# Designing a minibinder for an anti-sigma factor antagonist

How does a small protein grip a surface that mixes bare backbone, greasy side chains and positive charge? That is the problem posed by this site on an anti-sigma factor antagonist from Streptacidiphilus. A strand edge offers hydrogen bonds, a phenylalanine and several helical leucines offer nonpolar surface, and arginines lie along the border.

Target sequence: MPAFLRPGDRTTGSYAPRSARPVAAPAAHVCCTHFLVRTDVLDDAVVLRLSGELDRAAVPCLLHAVERALVRGRHRLVLDMEALRFCDAGGVGGLITARRAAEAVAVRMFVARPSRLLRRLLSLCRVSACFPTLP

Starting binder, 93 residues: PLQQFYAVVDGYLVVIQADKKTKEARIFIFDADDNLIKKAALKNVSSVKINSSKSITVTIDGKEYTLDLAKNVKDDKKGLELTDKDGKPKIFQ

Backbone model:
């Protein structure tokens, strides 16, 4: 169990009724300067738009964004992959962890706009069934 | 048993198959249409890594080499050019 979850529990204690939680500042992503997540909250989903390079070093930034998305109370989490320029097996490991986190709270996770090469990478890692593509 | 390394790097898929017992490795580079555009066989390999900086790092006989992906996919030559730390190129097929 990561110690960060306990400070995340205190994040609910700092939640103000009038505030949307601020999007995590880019400074919180110093170790992730090559990878960025933009969050769009929709009526029935939270969309995380992934851009840059998803490798092992980027995984903490991905998982931070996922955790923040999962507490928004939506039934669906969508990972939009159109702007990914790099992904390796370490990055896929992060995606698997994100799926498990969503499953733990009964949120359905989908991918959107994966490139043909990214779909092939997921197939080579034997995890294509874990990431249904949004129509 | 072969160990495989995979990455999507821009418009290319890099696949590396390495066997730690025989120290043999094969590098395959595919374009966005799944065409195999480059390949090489390497011997005496102790480590491989696909970098997000569009390069592949390979250790051969204790010496580190770097494969520049953009340069190699533009080159019509067969095989792959790897460069050691001193900037000396070596071609593998």

The binder lays its first strand along the target's, with backbone hydrogen bonds from its Val8 to the target's Cys87 and from its Asp10 to the target's Arg85. Each mutant is compared with the parent, meaning the best design so far. None of these binders has been made or tested, so all structures and binding effects are computed predictions.

1. The first mutant combines Leu13→Thr and Asp33→Gln. Leu13, on the binder's second strand, rests against the target's Arg120 and Leu124, while the loop residue Asp33 grazes its Arg116. Predicted binding trails the parent's by a wide margin, and no reliable bound structure emerges. Threonine offers less nonpolar surface and glutamine removes a negative charge near an arginine, so either could be responsible.

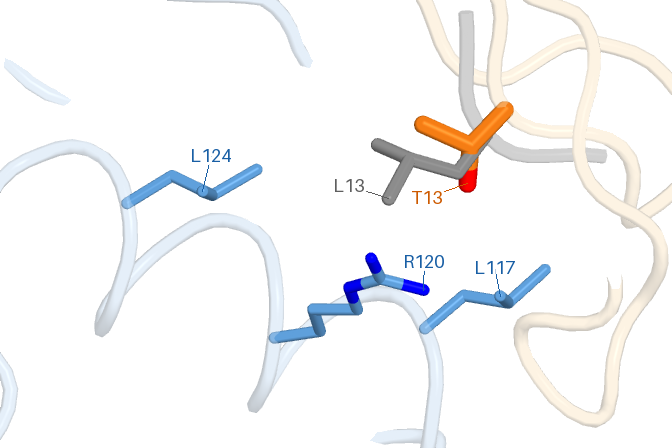
Leu13→Thr laid onto the parent's pose near the target's Leu117, Arg120 and Leu124, with the old side chain gray, the new one orange and target residues blue. These views use one predicted model apiece and draw its polar contacts as dashes; the text goes by what most predictions agree on, which may be fewer bonds.

2. Leu13→Phe alters the same contact with the target's Arg120 and Leu124, this time alone. With this substitution, binding is expected to go down, and the mutant's placement is uncertain. Phenylalanine is also hydrophobic, so the spot may be choosy about size and shape.

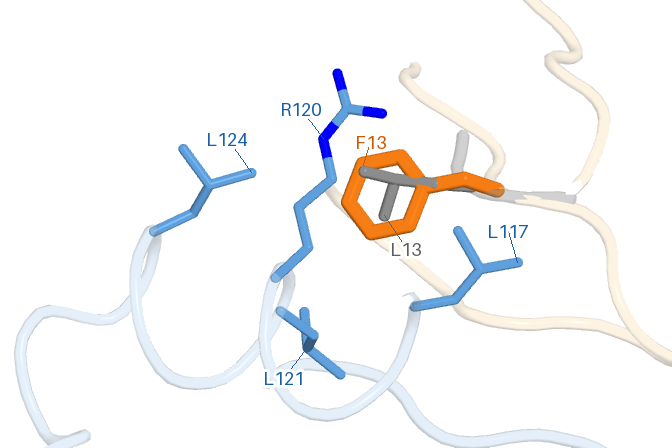
Leu13→Phe with the target's Leu117, Arg120, Leu121 and Leu124.

3. Next come Ala7→Asp and Asp10→Pro. The binder's Ala7 sits against the target's Phe86 and Asp88, and Asp10 makes the backbone bond to Arg85. Carrying both, the binder is predicted to bind far worse than the parent, with no dependable pose. Each is suspect: aspartate puts a negative charge beside Asp88, and proline lacks an amide hydrogen and constrains the backbone.

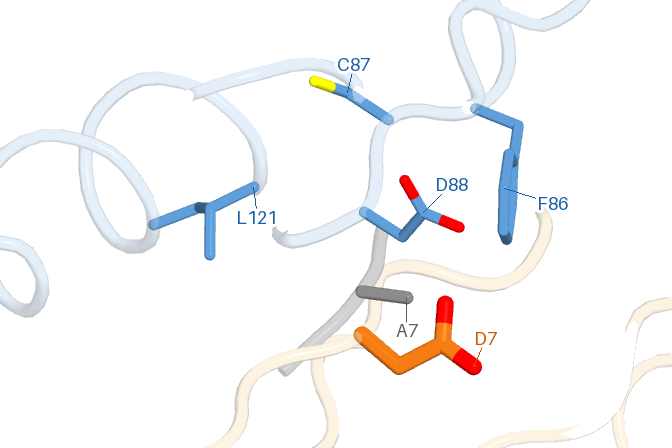
Ala7→Asp with the target's Phe86, Cys87, Asp88 and Leu121.

4. Ile50→Thr changes a residue on the binder's fifth strand that only brushes the target's Phe86 and Asp88. As long as it is included, the binder is expected to underperform the parent badly, and it cannot be placed with confidence. So light a contact hardly explains this, though isoleucine may help support the binder's own fold.

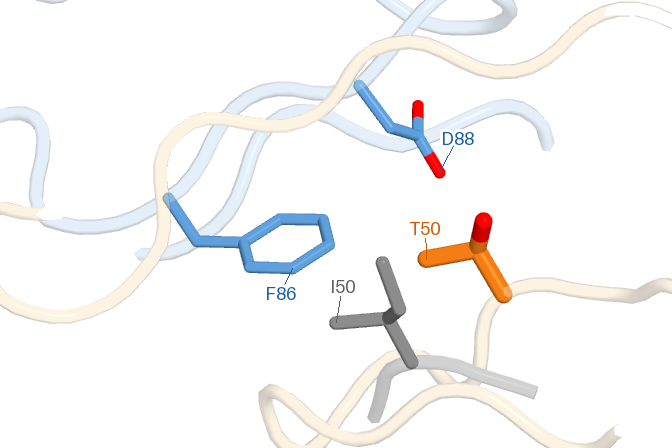
Ile50→Thr with the target's Phe86 and Asp88.

5. Tyr12→Asn replaces a ring on the binder's second strand that just reaches the target's Leu117. According to the model, it sharply decreases binding and leaves the complex ill defined. The contacts offer little explanation, but asparagine is generally less comfortable in a strand than tyrosine.

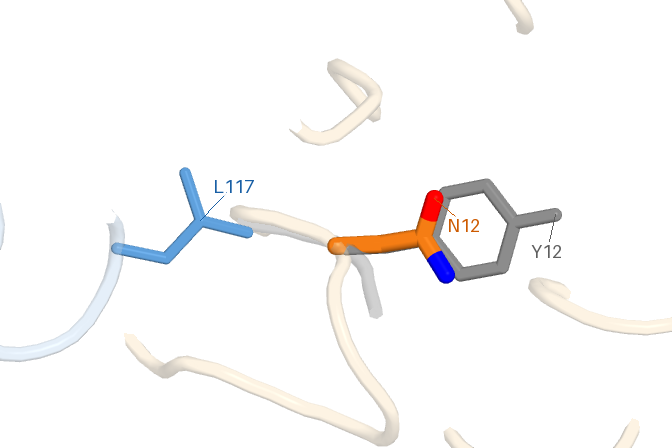
Tyr12→Asn with the target's Leu117.

6. This mutant pairs Phe30→Tyr with Ala32→Leu. Phe30, on the binder's third strand, leans on the target's Arg120, and Ala32, in the following loop, skims Arg116 and Leu117. Modelled binding falls short of the parent's, without a trustworthy pose. Both side chains grow, so crowding is plausible, but their effects cannot be separated.

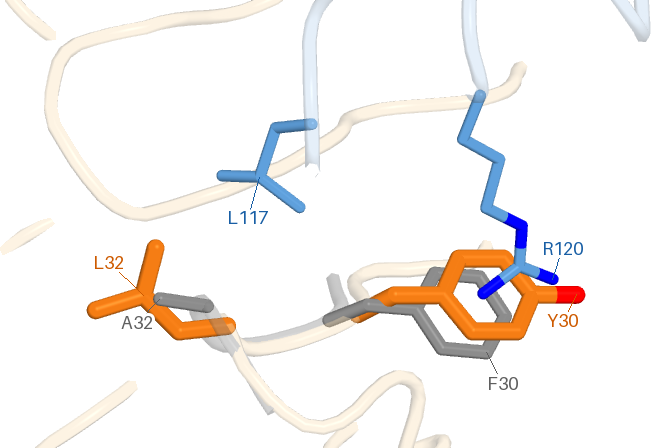
Phe30→Tyr and Ala32→Leu with the target's Leu117 and Arg120.

7. Phe30→Leu arrives with Ser52→Tyr. The first changes the ring lying on the target's Arg120, and the second replaces a serine that hydrogen-bonds to the target's Glu53 and touches Phe86. With both applied, predicted binding drops steeply and no convincing complex forms. Tyrosine may be too large for the serine's place, although the leucine could also contribute.

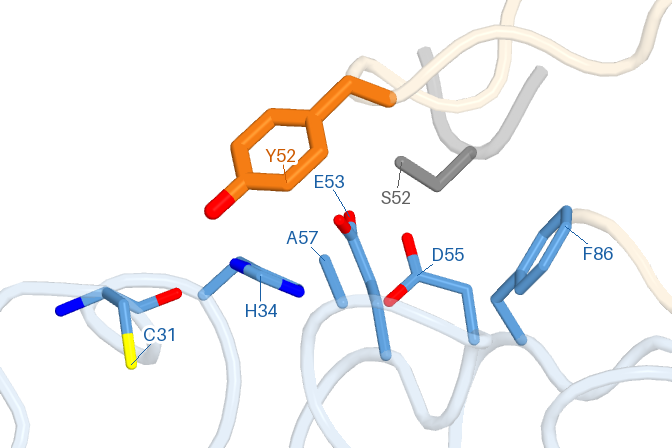
Ser52→Tyr laid onto the parent's pose among the target's Cys31, His34, Glu53, Asp55, Ala57 and Phe86.

8. Phe5→Tyr and Val8→Met both fall on the binder's first strand. Phe5 has no lasting target contact, while Val8 bonds to the backbone of Cys87 and touches Leu117 and Leu121. Carrying the pair, the binder is predicted to bind better, and it becomes the new parent. Tyr5 also stays clear of the target. Met8 keeps the backbone bond and the Leu117 contact, and trades Leu121 for Leu84, Arg85, Phe86 and Leu118. Its long, flexible side chain probably fills the space between the target's strand and helix, though it is not tested without Tyr5.

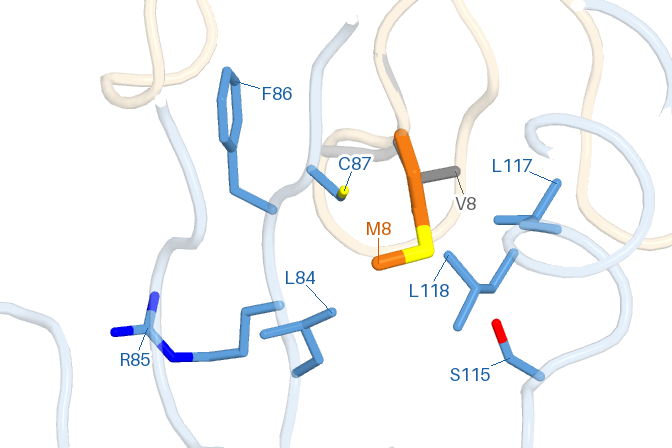
Val8→Met with the target's Leu84, Arg85, Phe86, Cys87, Leu117 and Leu118.

9. Val9→Ile adds a carbon to a binder side chain resting on the target's Phe86. With it included, the binder is expected to lag behind the parent. Ile9 still meets Phe86, but the binder's Ala32 leaves Leu117 and its Ser52 loses the hydrogen bond to Glu53. The added bulk may nudge the whole binder out of position.

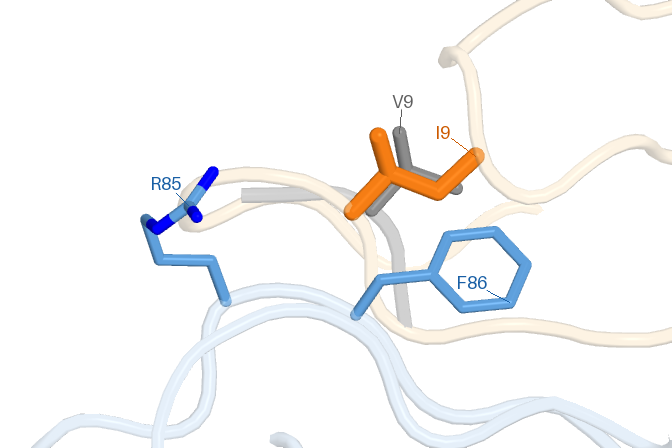
Val9→Ile with the target's Arg85 and Phe86.

10. Gly11→Ala puts a methyl group in the loop after the binder's first strand, where glycine makes only glancing contact with the target's Leu117. According to the model, it increases binding, and this mutant takes over as parent. Ala11 touches Leu117 just as lightly, so contacts do not account for the gain. Alanine might steady the loop by limiting its flexibility.

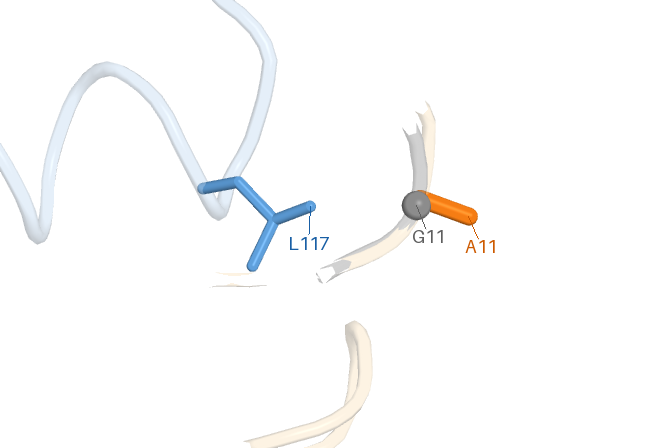
Gly11→Ala with the target's Leu117.

11. Asp10→Leu changes the binder loop residue whose backbone bonds to the target's Arg85. Computed binding lands far below the parent's. The backbone bond survives, but the binder's Tyr6 loses contact with Leu121. Aspartate's charge probably suits the neighboring arginine, and it may also shape the turn in a way leucine cannot.

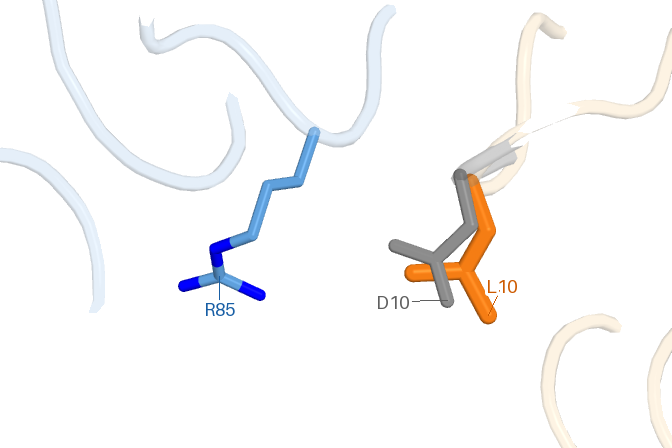
Asp10→Leu with the target's Arg85.

12. Val9→Ile returns, now with Asp34→Asn. The binder's Val9 lies on the target's Phe86, and its Asp34 forms salt bridges with Arg116 and Arg120. If both are applied, binding is predicted to decline. Ile9 stays on Phe86, and Asn34 still touches Arg120 but has a hydrogen bond to it in place of the salt bridges. The binder's Ile50 settles onto Phe86, while its Leu13 leaves Leu124 and its Ser52 draws back from Glu53 and Phe86. Losing the charge may hurt, but Ile9 is already unfavorable alone.

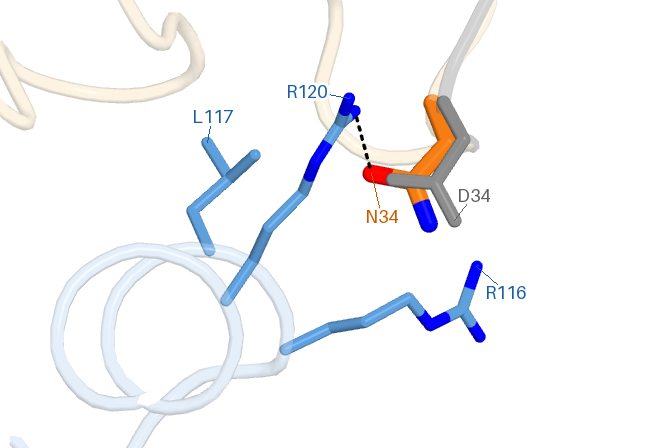
Asp34→Asn with the target's Arg116, Leu117 and Arg120.

13. Ala7→Gln lengthens the small binder side chain beside the target's Phe86 and Asp88. Carrying it, the binder is expected to bind much more weakly than the parent, and its pose is unresolved. Glutamine is neutral, so charge repulsion is not needed to upset this position. Together with the aspartate mutant, this suggests little room for a larger, polar group.

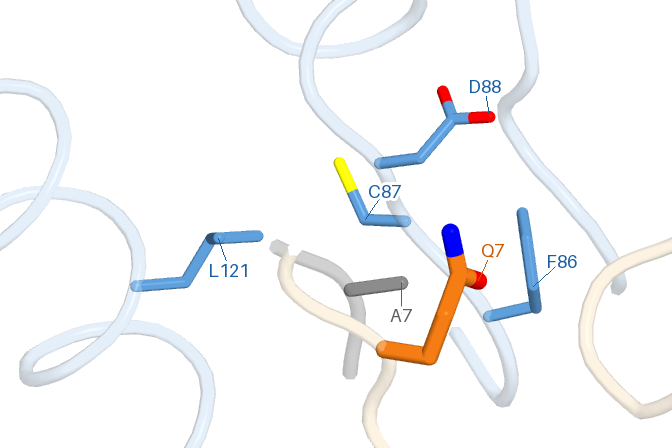
Ala7→Gln laid onto the parent's pose beside the target's Phe86, Cys87, Asp88 and Leu121.

14. Ala11→Leu and Tyr12→Met change adjacent binder residues at the fringe of the target's Leu117. With both present, the binder is predicted to underperform the parent. Neither new side chain does more than graze Leu117, and a salt bridge from the binder's Asp33 to the target's Arg116 disappears. One or both may disturb the neighboring loops without adding useful packing.

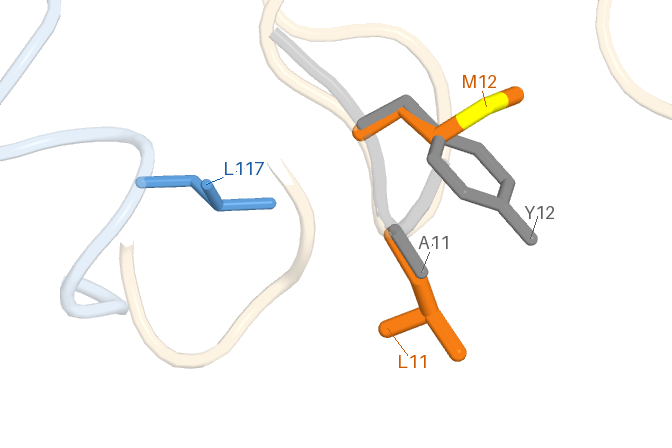
Ala11→Leu and Tyr12→Met with the target's Leu117.

15. Val9→Ala is combined with Phe30→Gln. The binder's Val9 sits on the target's Phe86, and in this parent Phe30 only skims Arg120. According to the model, the pair greatly increases binding, making this the new parent. Ala9 keeps the Phe86 contact, while Gln30 has no steady partner on the target. The binder's Ser52 gives up its packing against Glu53 and Phe86, but its Ile50 now lies on Phe86 and its Ser53 hydrogen-bonds to Glu53, including through the backbone. A smaller residue 9 may let the binder seat more closely, which fits the setback with isoleucine, although Gln30 could share the credit.

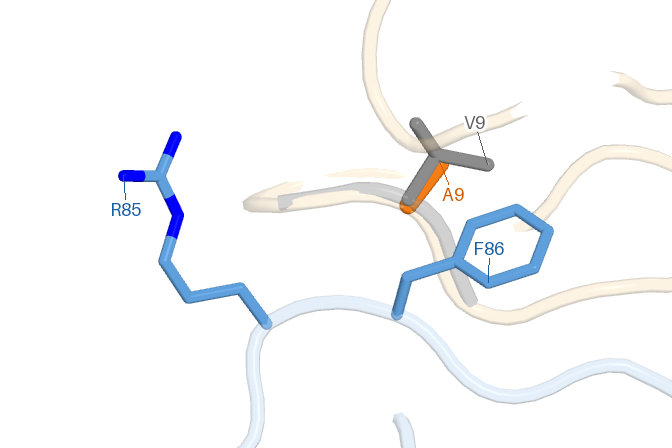
Val9→Ala with the target's Arg85 and Phe86.

16. This mutant carries Met8→His and Asp31→Asn. The binder's Met8 bonds to the backbone of Cys87 and nestles among the target's Leu84, Arg85, Phe86, Leu117 and Leu118, while Asp31 barely reaches Leu117. Predicted binding is far weaker than the parent's, with no credible pose. A rigid, polar ring probably suits this greasy space less than methionine or valine does, though Asn31 may add to the loss.

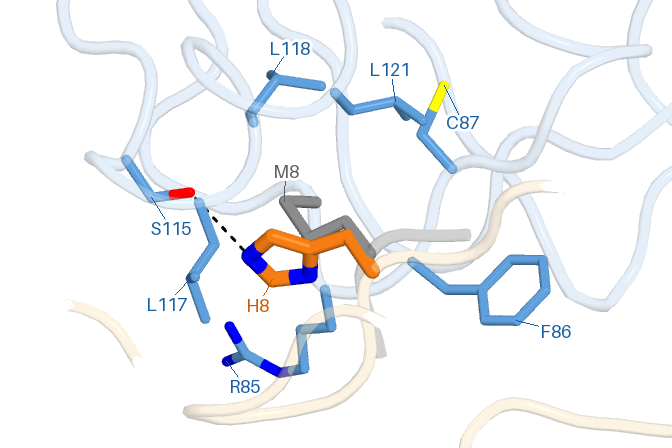
Met8→His with the target's Arg85, Phe86, Cys87, Leu117, Leu118 and Leu121.

The best design overall is mutant 15, which carries Phe5→Tyr, Val8→Met, Val9→Ala, Gly11→Ala and Phe30→Gln. It is predicted to bind far better than the starting design, with a confidently modelled interface.

Final sequence: PLQQYYAMADAYLVVIQADKKTKEARIFIQDADDNLIKKAALKNVSSVKINSSKSITVTIDGKEYTLDLAKNVKDDKKGLELTDKDGKPKIFQ

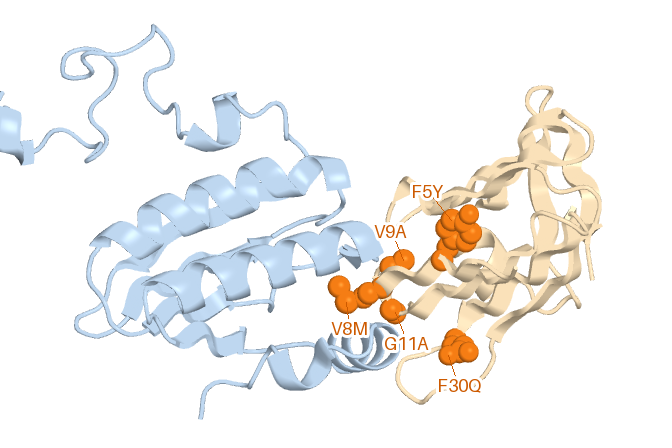
The final complex, with the target pale blue, the binder pale orange and the side chains that differ from the start as orange spheres.

So what does this target want? The predictions favor a binder strand anchored by backbone hydrogen bonds from positions 8 and 10 to the target's Cys87 and Arg85. Position 8 does best with a flexible nonpolar side chain reaching Leu84, Leu117 and Leu118, flanked by small alanines at 7 and 9 against Phe86. Nonpolar contacts extend the patch: the binder's Tyr6 meets Leu121 and Cys125, its Leu13 meets Leu124, and its Ala32 meets Leu117.

At the rim, the favored design pairs aspartates at binder positions 10, 33 and 34 with the target's Arg85, Arg116 and Arg120, respectively. The binder's Ser53 hydrogen-bonds to the target's Glu53, and its Ile50 rests on Phe86. Alanine is preferred to glycine at 11, and no ring is needed at 30.

The predictions argue against larger polar residues at 7, extra bulk at 9, leucine at 10 and phenylalanine at 13. They also disfavor trading Tyr12 or Ile50 for small polar residues, however slight their contacts look. Histidine at 8 and tyrosine at 52 appear risky too, though each is seen only alongside another substitution.